Interviewer: What is the target?

Designer: ATP phosphoribosyltransferase from Pseudomonadota, possibly just one domain of it. The site spans a helix, strands and loops.

Interviewer: The target sequence is: MLARRIQSVQQAQERKYIVFHAPKSALERIAQKLPGAESPTILPLPGSSDKVAVHVVSSERVFWNTLETIQELGASSILVLPIEKMLE

The starting nanobody, numbered sequentially along its chain, is: QVQLQESGGGLVQAGGSLRLSCAASGRIPNNLIMGWFRQAPGKEREFVAAVRWSVGTTYNADSVKGRFTISRDNAKNTVSLQMNSLKPEDTAVYYCAARTGLRMVTDEYDYWGQGTQVTVSS

Here is the predicted structure of the unmutated complex.
Amino acid sequence: MLARRIQSVQQAQERKYIVFHAPKSALERIAQKLPGAESPTILPLPGSSDKVAVHVVSSERVFWNTLETIQELGASSILVLPIEKMLE
Amino acid sequence: QVQLQESGGGLVQAGGSLRLSCAASGRIPNNLIMGWFRQAPGKEREFVAAVRWSVGTTYNADSVKGRFTISRDNAKNTVSLQMNSLKPEDTAVYYCAARTGLRMVTDEYDYWGQGTQVTVSS
Repeated sequence: MLARRIQSVQQAQERKYIVFHAPKSALERIAQKLPGAESPTILPLPGSSDKVAVHVVSSERVFWNTLETIQELGASSILVLPIEKMLE
Repeated sequence: QVQLQESGGGLVQAGGSLRLSCAASGRIPNNLIMGWFRQAPGKEREFVAAVRWSVGTTYNADSVKGRFTISRDNAKNTVSLQMNSLKPEDTAVYYCAARTGLRMVTDEYDYWGQGTQVTVSS
């Protein structure tokens, strides 16, 4: 049915912008739980020698369990934002 | 596009040391990860070590932890692998590889060098 095809296309094309803080030492463990993470920006945080801000575009769905998992691994200040427009 | 050239391979006695170097050229993105893989005869290629270009964090496979050290020189666009306490089991072709992304430990590297032979004799 056409409605299911539209829904499937919308779900497959849905991308989110994920922002979080993390210790440098946790980045790889966190990255392994974000298999669709693309186009990372990693920025040192002022006043901290061991923490960074991480911005990624997720090419895959981001489940609540995924967010809880990366929080347990050391991610904090986690935001999941819709992308209104994206020009590459 | 990133182009990679390895150097520094050769023959060394067990317990010895070697330093591999990988020069990156072309268009080098800020979010690059550079690393080393190795492939012994009859075995699958395995991840050895990697470094994040932007923040300098590194990761070493368990099999080489404590013996190999990866380092970067952003001014020279090079990555080095210092290999100490070499064992015959380290004999392999070592490949420099690069990717963009967040995850360092993955087989999904986009750019590959030609490989350099490391042979550890007993």

How are changes judged?

Designer: Structures and binding effects are all computed, with nothing measured. Each round makes swaps in the incumbent, the best binder so far, and is compared with it.

Interviewer: Say what T57Q+L102R+V105N does to the interaction. T57 in CDR2 touches target K24. In CDR3, L102 meets target A31, A37 and P40, while V105 contacts and backbone-bonds target E28.

Designer: The predicted interaction loosens sharply, leaving no reliable pose. Arginine may suit those nonpolar neighbours poorly.

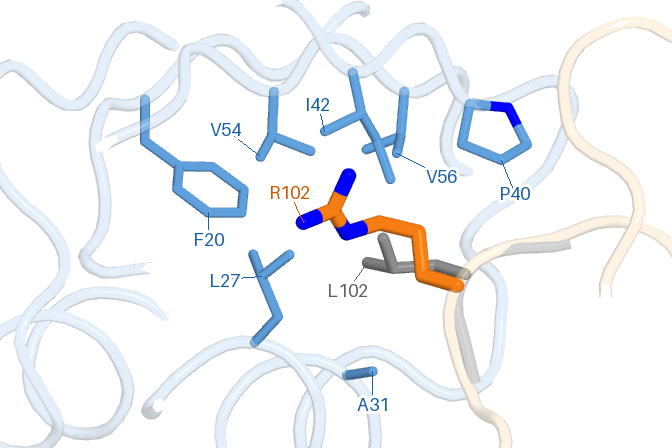
L102R overlaid on the earlier pose near target L27, A31 and P40, with the old side chain gray, the new orange and target residues blue. Here and below, any dashes link polar atoms that lie close in one sampled model; some don't hold up in repeat predictions, and the text doesn't count them.

Interviewer: Can I order R52W+L102D without losing binding? R52 in CDR2 touches target L27 and salt-bridges E28; L102 is as before.

Designer: No, predicted binding drops steeply. Losing the salt bridge or burying an acid could explain it.

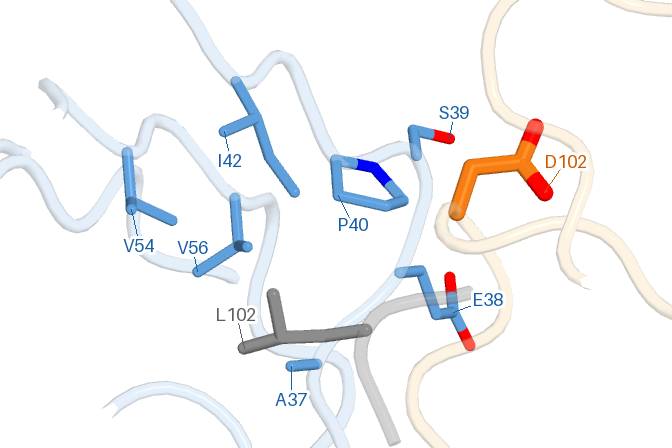
L102D overlaid on the earlier pose near target A37, P40 and V56.

Interviewer: Does L102F+M104I+V105N make it stick better? L102 and V105 have their starting contacts, and M104 in CDR3 contacts and backbone-bonds target E28.

Designer: Yes, predicted binding improves, making this the incumbent. F102 keeps leucine's partners and adds target F20, L27, I30, I42, V54 and V56. I104 preserves methionine's contacts; N105 retains only the backbone bond. The ring plausibly fills a hydrophobic hollow, though no swap is isolated.

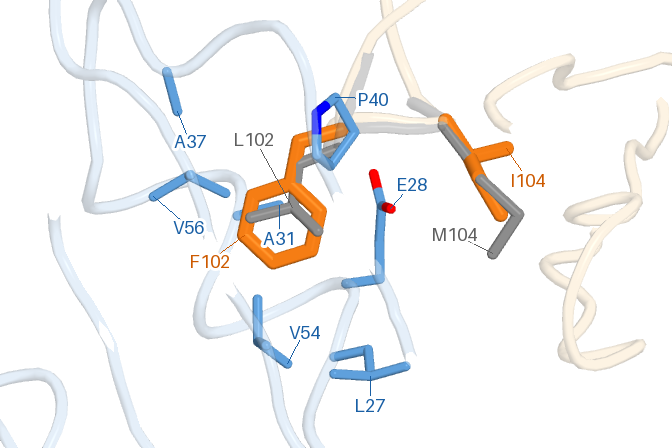
L102F+M104I with target L27, E28, A31, V54 and V56.

Interviewer: What does R52K+T57I do? R52 pairs with target E28, and T57 touches target K24.

Designer: It greatly loosens the modelled interaction. Lysine keeps the charge but may lack arginine's reach and hydrogen-bonding geometry; either swap could be responsible.

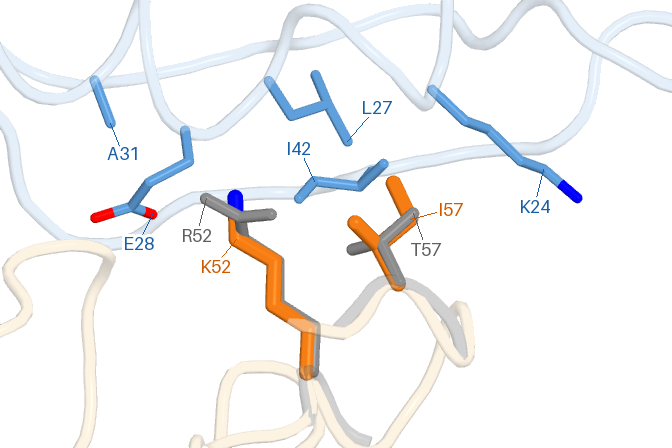
R52K+T57I overlaid on the earlier pose near target K24, L27 and E28.

Interviewer: Can I safely order R52Y+Y59L+G101K? R52 and Y59 in CDR2 both meet target E28, while G101 in CDR3 grazes target P40.

Designer: No, expect much weaker binding. No pose is dependable, perhaps because E28 loses both its charge partner and an aromatic neighbour.

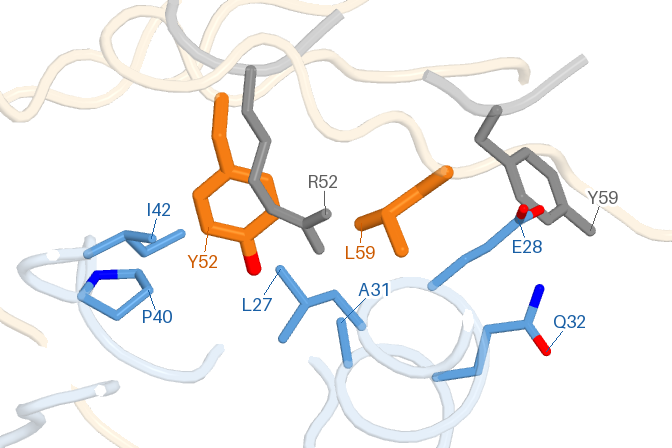
R52Y+Y59L with target L27, E28 and A31.

Interviewer: Does T57V+F102Y+R103Q help? T57 touches target K24, F102 occupies the hollow, and R103 in CDR3 rests against target A31 and Q32.

Designer: No, predicted binding is far worse. Tyrosine's hydroxyl may be unwelcome among nonpolar side chains, but the other swaps cloud that reading.

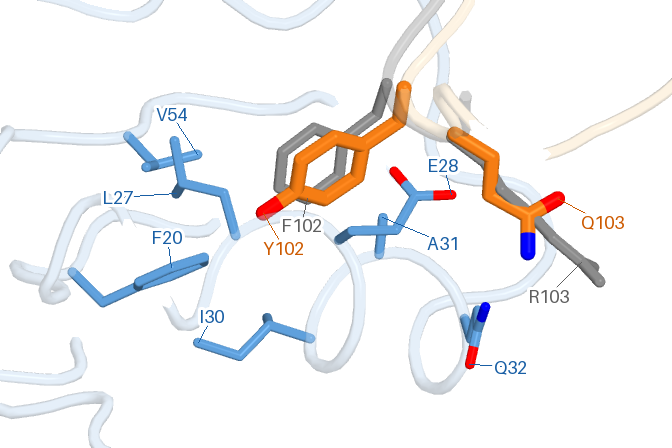
F102Y+R103Q with target F20, A31 and Q32.

Interviewer: Say what S54M+F102Y does. S54 in CDR2 just brushes target I42, and F102 sits in the hollow.

Designer: The computed interaction weakens drastically. Tyrosine recurs with a different companion, strengthening suspicion of its hydroxyl.

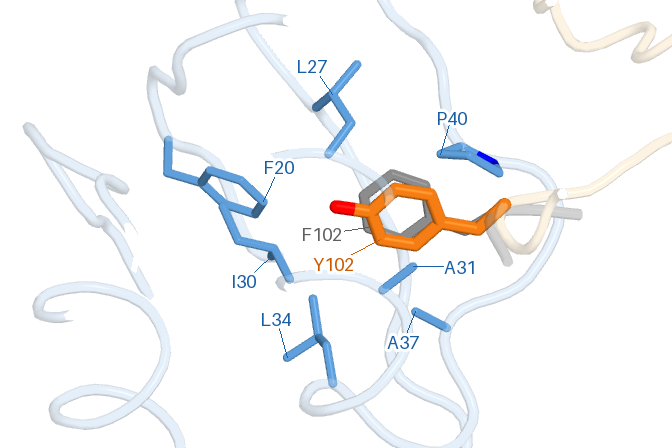
F102Y with target F20, L27, I30 and A31.

Interviewer: Can I order R52L+S54Y+G101Q? R52 holds target E28, while S54 and G101 skim target I42 and P40 respectively.

Designer: No, binding likely falls a long way. Leucine cannot form the salt bridge, and enlarging the small residues might cause crowding.

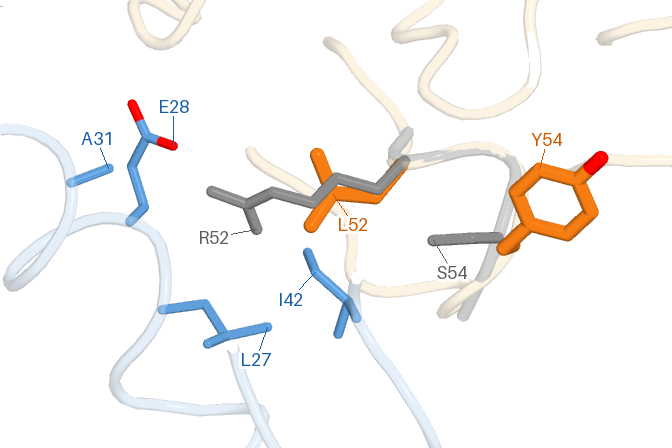
R52L+S54Y overlaid on the earlier pose near target L27, E28 and I42.

Interviewer: Is T57D+F102Y+I104R stickier? The old residues meet target K24, the hollow and target E28, respectively.

Designer: No, it is predicted to bind far worse. The new charges look complementary to K24 and E28, but no convincing pose supports those pairings, and tyrosine is present again.

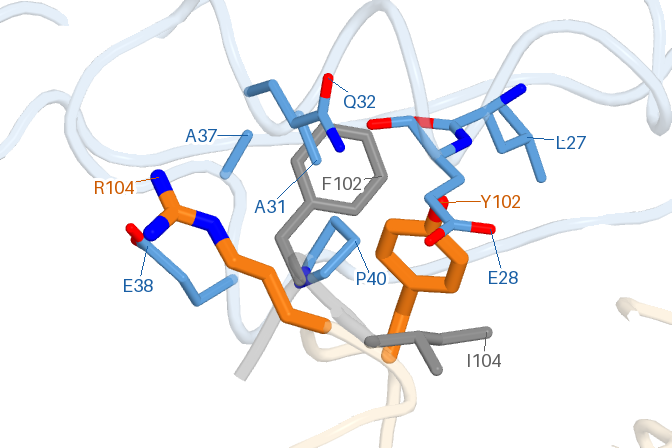
F102Y+I104R with target L27, E28 and A31.

Interviewer: What does S54T+F102I+I104P do? S54 grazes target I42, F102 fills the hollow, and I104 backbone-bonds target E28.

Designer: It loosens the predicted interaction severely. Proline has no backbone NH to donate, and branched isoleucine may fit the hollow poorly.

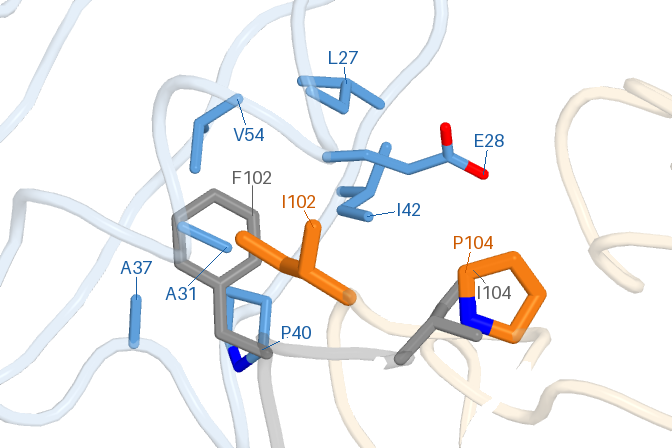
F102I+I104P with target E28, A31 and P40.

Interviewer: Is N31R+S54Q+R103M safe to order? N31 in CDR1 touches target P40, S54 skims target I42, and R103 meets target A31 and Q32.

Designer: No, expected binding drops heavily. The contacts don't reveal why.

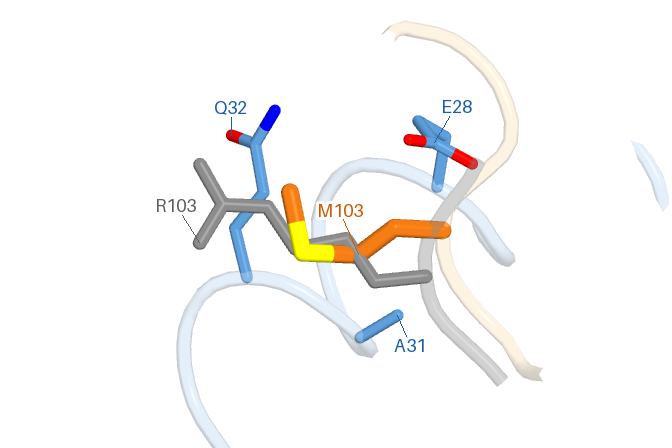
R103M with target E28, A31 and Q32.

Interviewer: Does P29S+T57I improve sticking? P29 in CDR1 has no consistent target contact; T57 touches target K24.

Designer: Yes, predicted binding improves, and this becomes the incumbent. S29 makes no lasting contact, and I57 stays against K24, perhaps suiting lysine's hydrocarbon stem. N105 gains a backbone bond to target Q32, while F102 loses target I42. Credit is unresolved, but T57I being tolerated here points toward R52K as round four's problem.

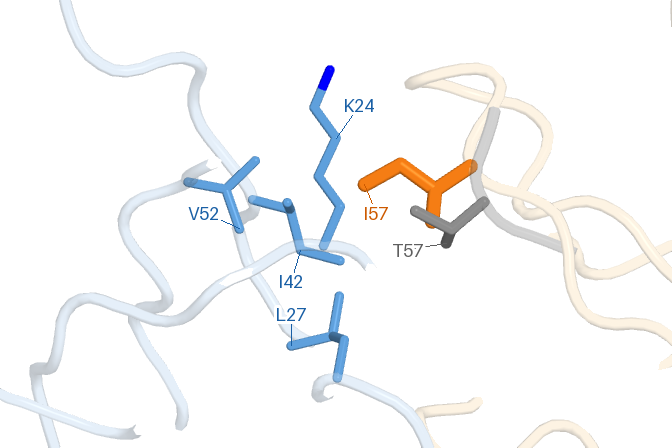
T57I with target K24, L27, I42 and V52.

Interviewer: Say what Y59F+F102P does. Y59 touches target E28; F102 now meets target L27, A31, A37, P40, V54 and V56.

Designer: The modelled interaction becomes much looser. Proline probably leaves the hollow underfilled and constrains the loop; losing Y59's hydroxyl could also matter.

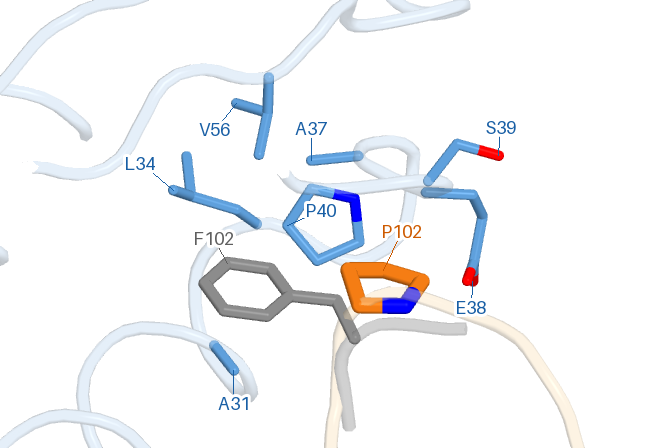
F102P overlaid on the earlier pose near target A31, P40 and V56.

Interviewer: Can I order N31F+T100I+F102Y? N31 now touches target S39, T100 in CDR3 has no regular target partner, and F102 remains in the hollow.

Designer: No, binding likely drops sharply. Every variant carrying Y102 has lacked a credible pose, which implicates it without isolating it.

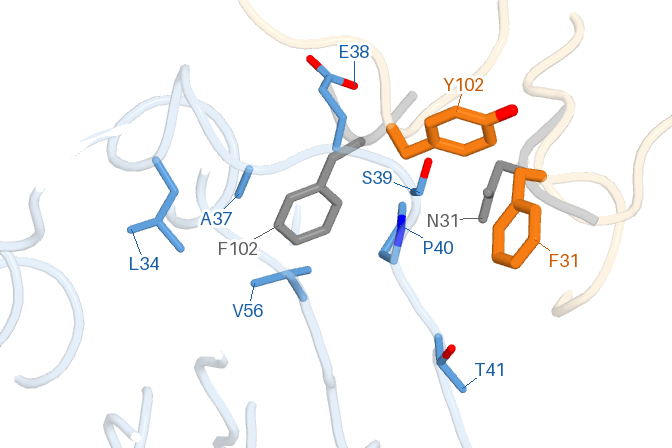
N31F+F102Y overlaid on the earlier pose near target A37, S39 and P40.

Interviewer: Does N30S+N31D+N105V stick better? N30 in CDR1 has no stable contact, N31 touches target S39, and N105 backbone-bonds target E28 and Q32.

Designer: Yes, computed binding improves, giving a new incumbent. S30 remains without a partner, and D31 lies against target P40. The restored V105 keeps both bonds and regains packing against E28, which may contribute.

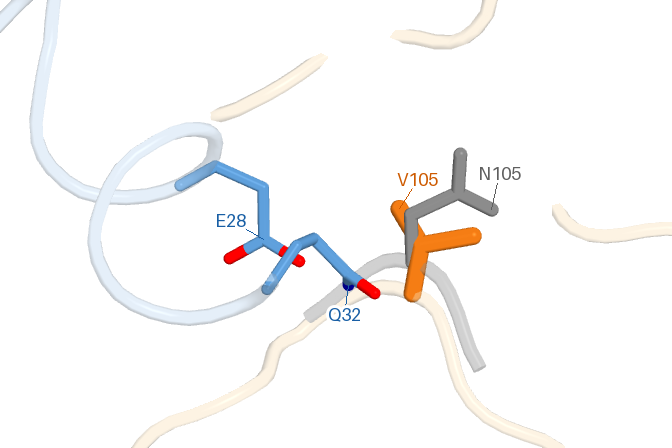
N105V with target E28 and Q32.

Interviewer: What does Y59R+I104V do? Both old residues touch target E28, and I104 also backbone-bonds it.

Designer: It greatly weakens the predicted interaction. Valine offers less packing surface, and arginine might compete with R52, but the cause is uncertain.

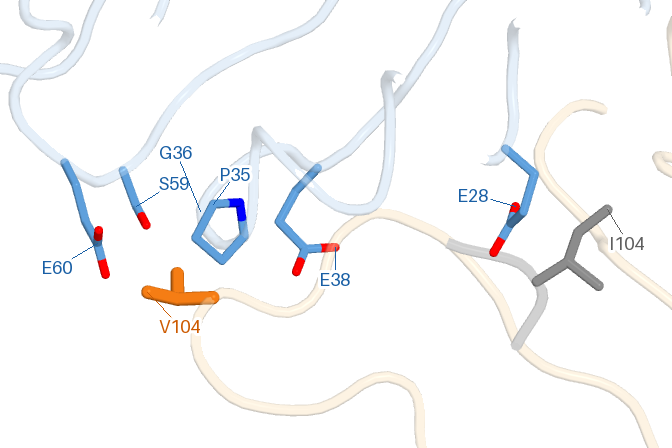
I104V overlaid on the earlier pose, with target E28, P35 and E38.

Interviewer: Can I order I57V+F102S+R103N? I57 now touches target K24 and L27; F102 meets target F20, A31, P40, V54 and V56; R103 contacts target A31 and Q32.

Designer: No, expect a large loss of binding. All these side chains shrink, and serine probably leaves the hollow empty.

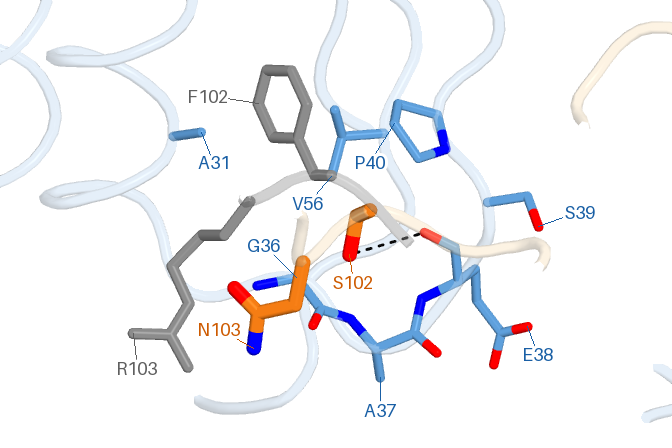
F102S+R103N with target A31, A37, P40 and V56.

Interviewer: Which design comes out best?

Designer: Round fifteen's, carrying P29S+N30S+N31D+T57I+L102F+M104I. It is predicted to bind far better than the start, with moderate confidence in the interface.

Its sequence is: QVQLQESGGGLVQAGGSLRLSCAASGRISSDLIMGWFRQAPGKEREFVAAVRWSVGITYNADSVKGRFTISRDNAKNTVSLQMNSLKPEDTAVYYCAARTGFRIVTDEYDYWGQGTQVTVSS

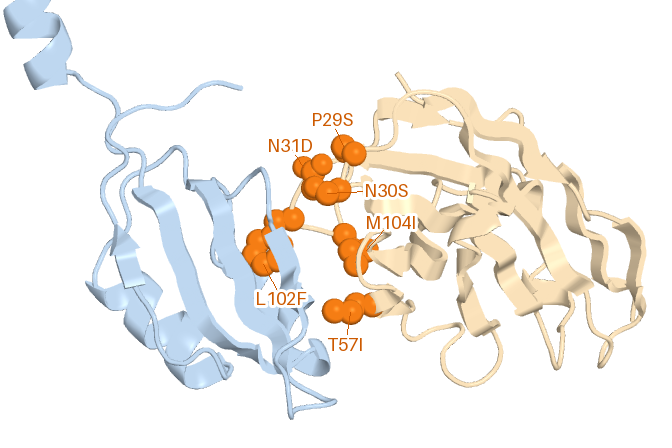
The final complex, with the target pale blue, the binder pale orange and side chains differing from the start as orange spheres.

Interviewer: What does this target want from a binder?

Designer: The predictions favor phenylalanine at binder position 102, against target F20, A31, P40, V54 and V56. Around target E28, they favor R52 for the salt bridge, Y59 for packing, and I104 and V105 for packing and backbone hydrogen bonds. At the edges, binder I57 covers target K24 and L27, V55 meets target I42, D31 meets target P40, and R103 lies along target A31 and Q32.

They argue against replacing R52, even with lysine, and against charged, hydroxyl-bearing, small or beta-branched residues at 102. Proline at 104 and added bulk at 54 or 101 also look risky. Because swaps always come in groups, these preferences remain inferences.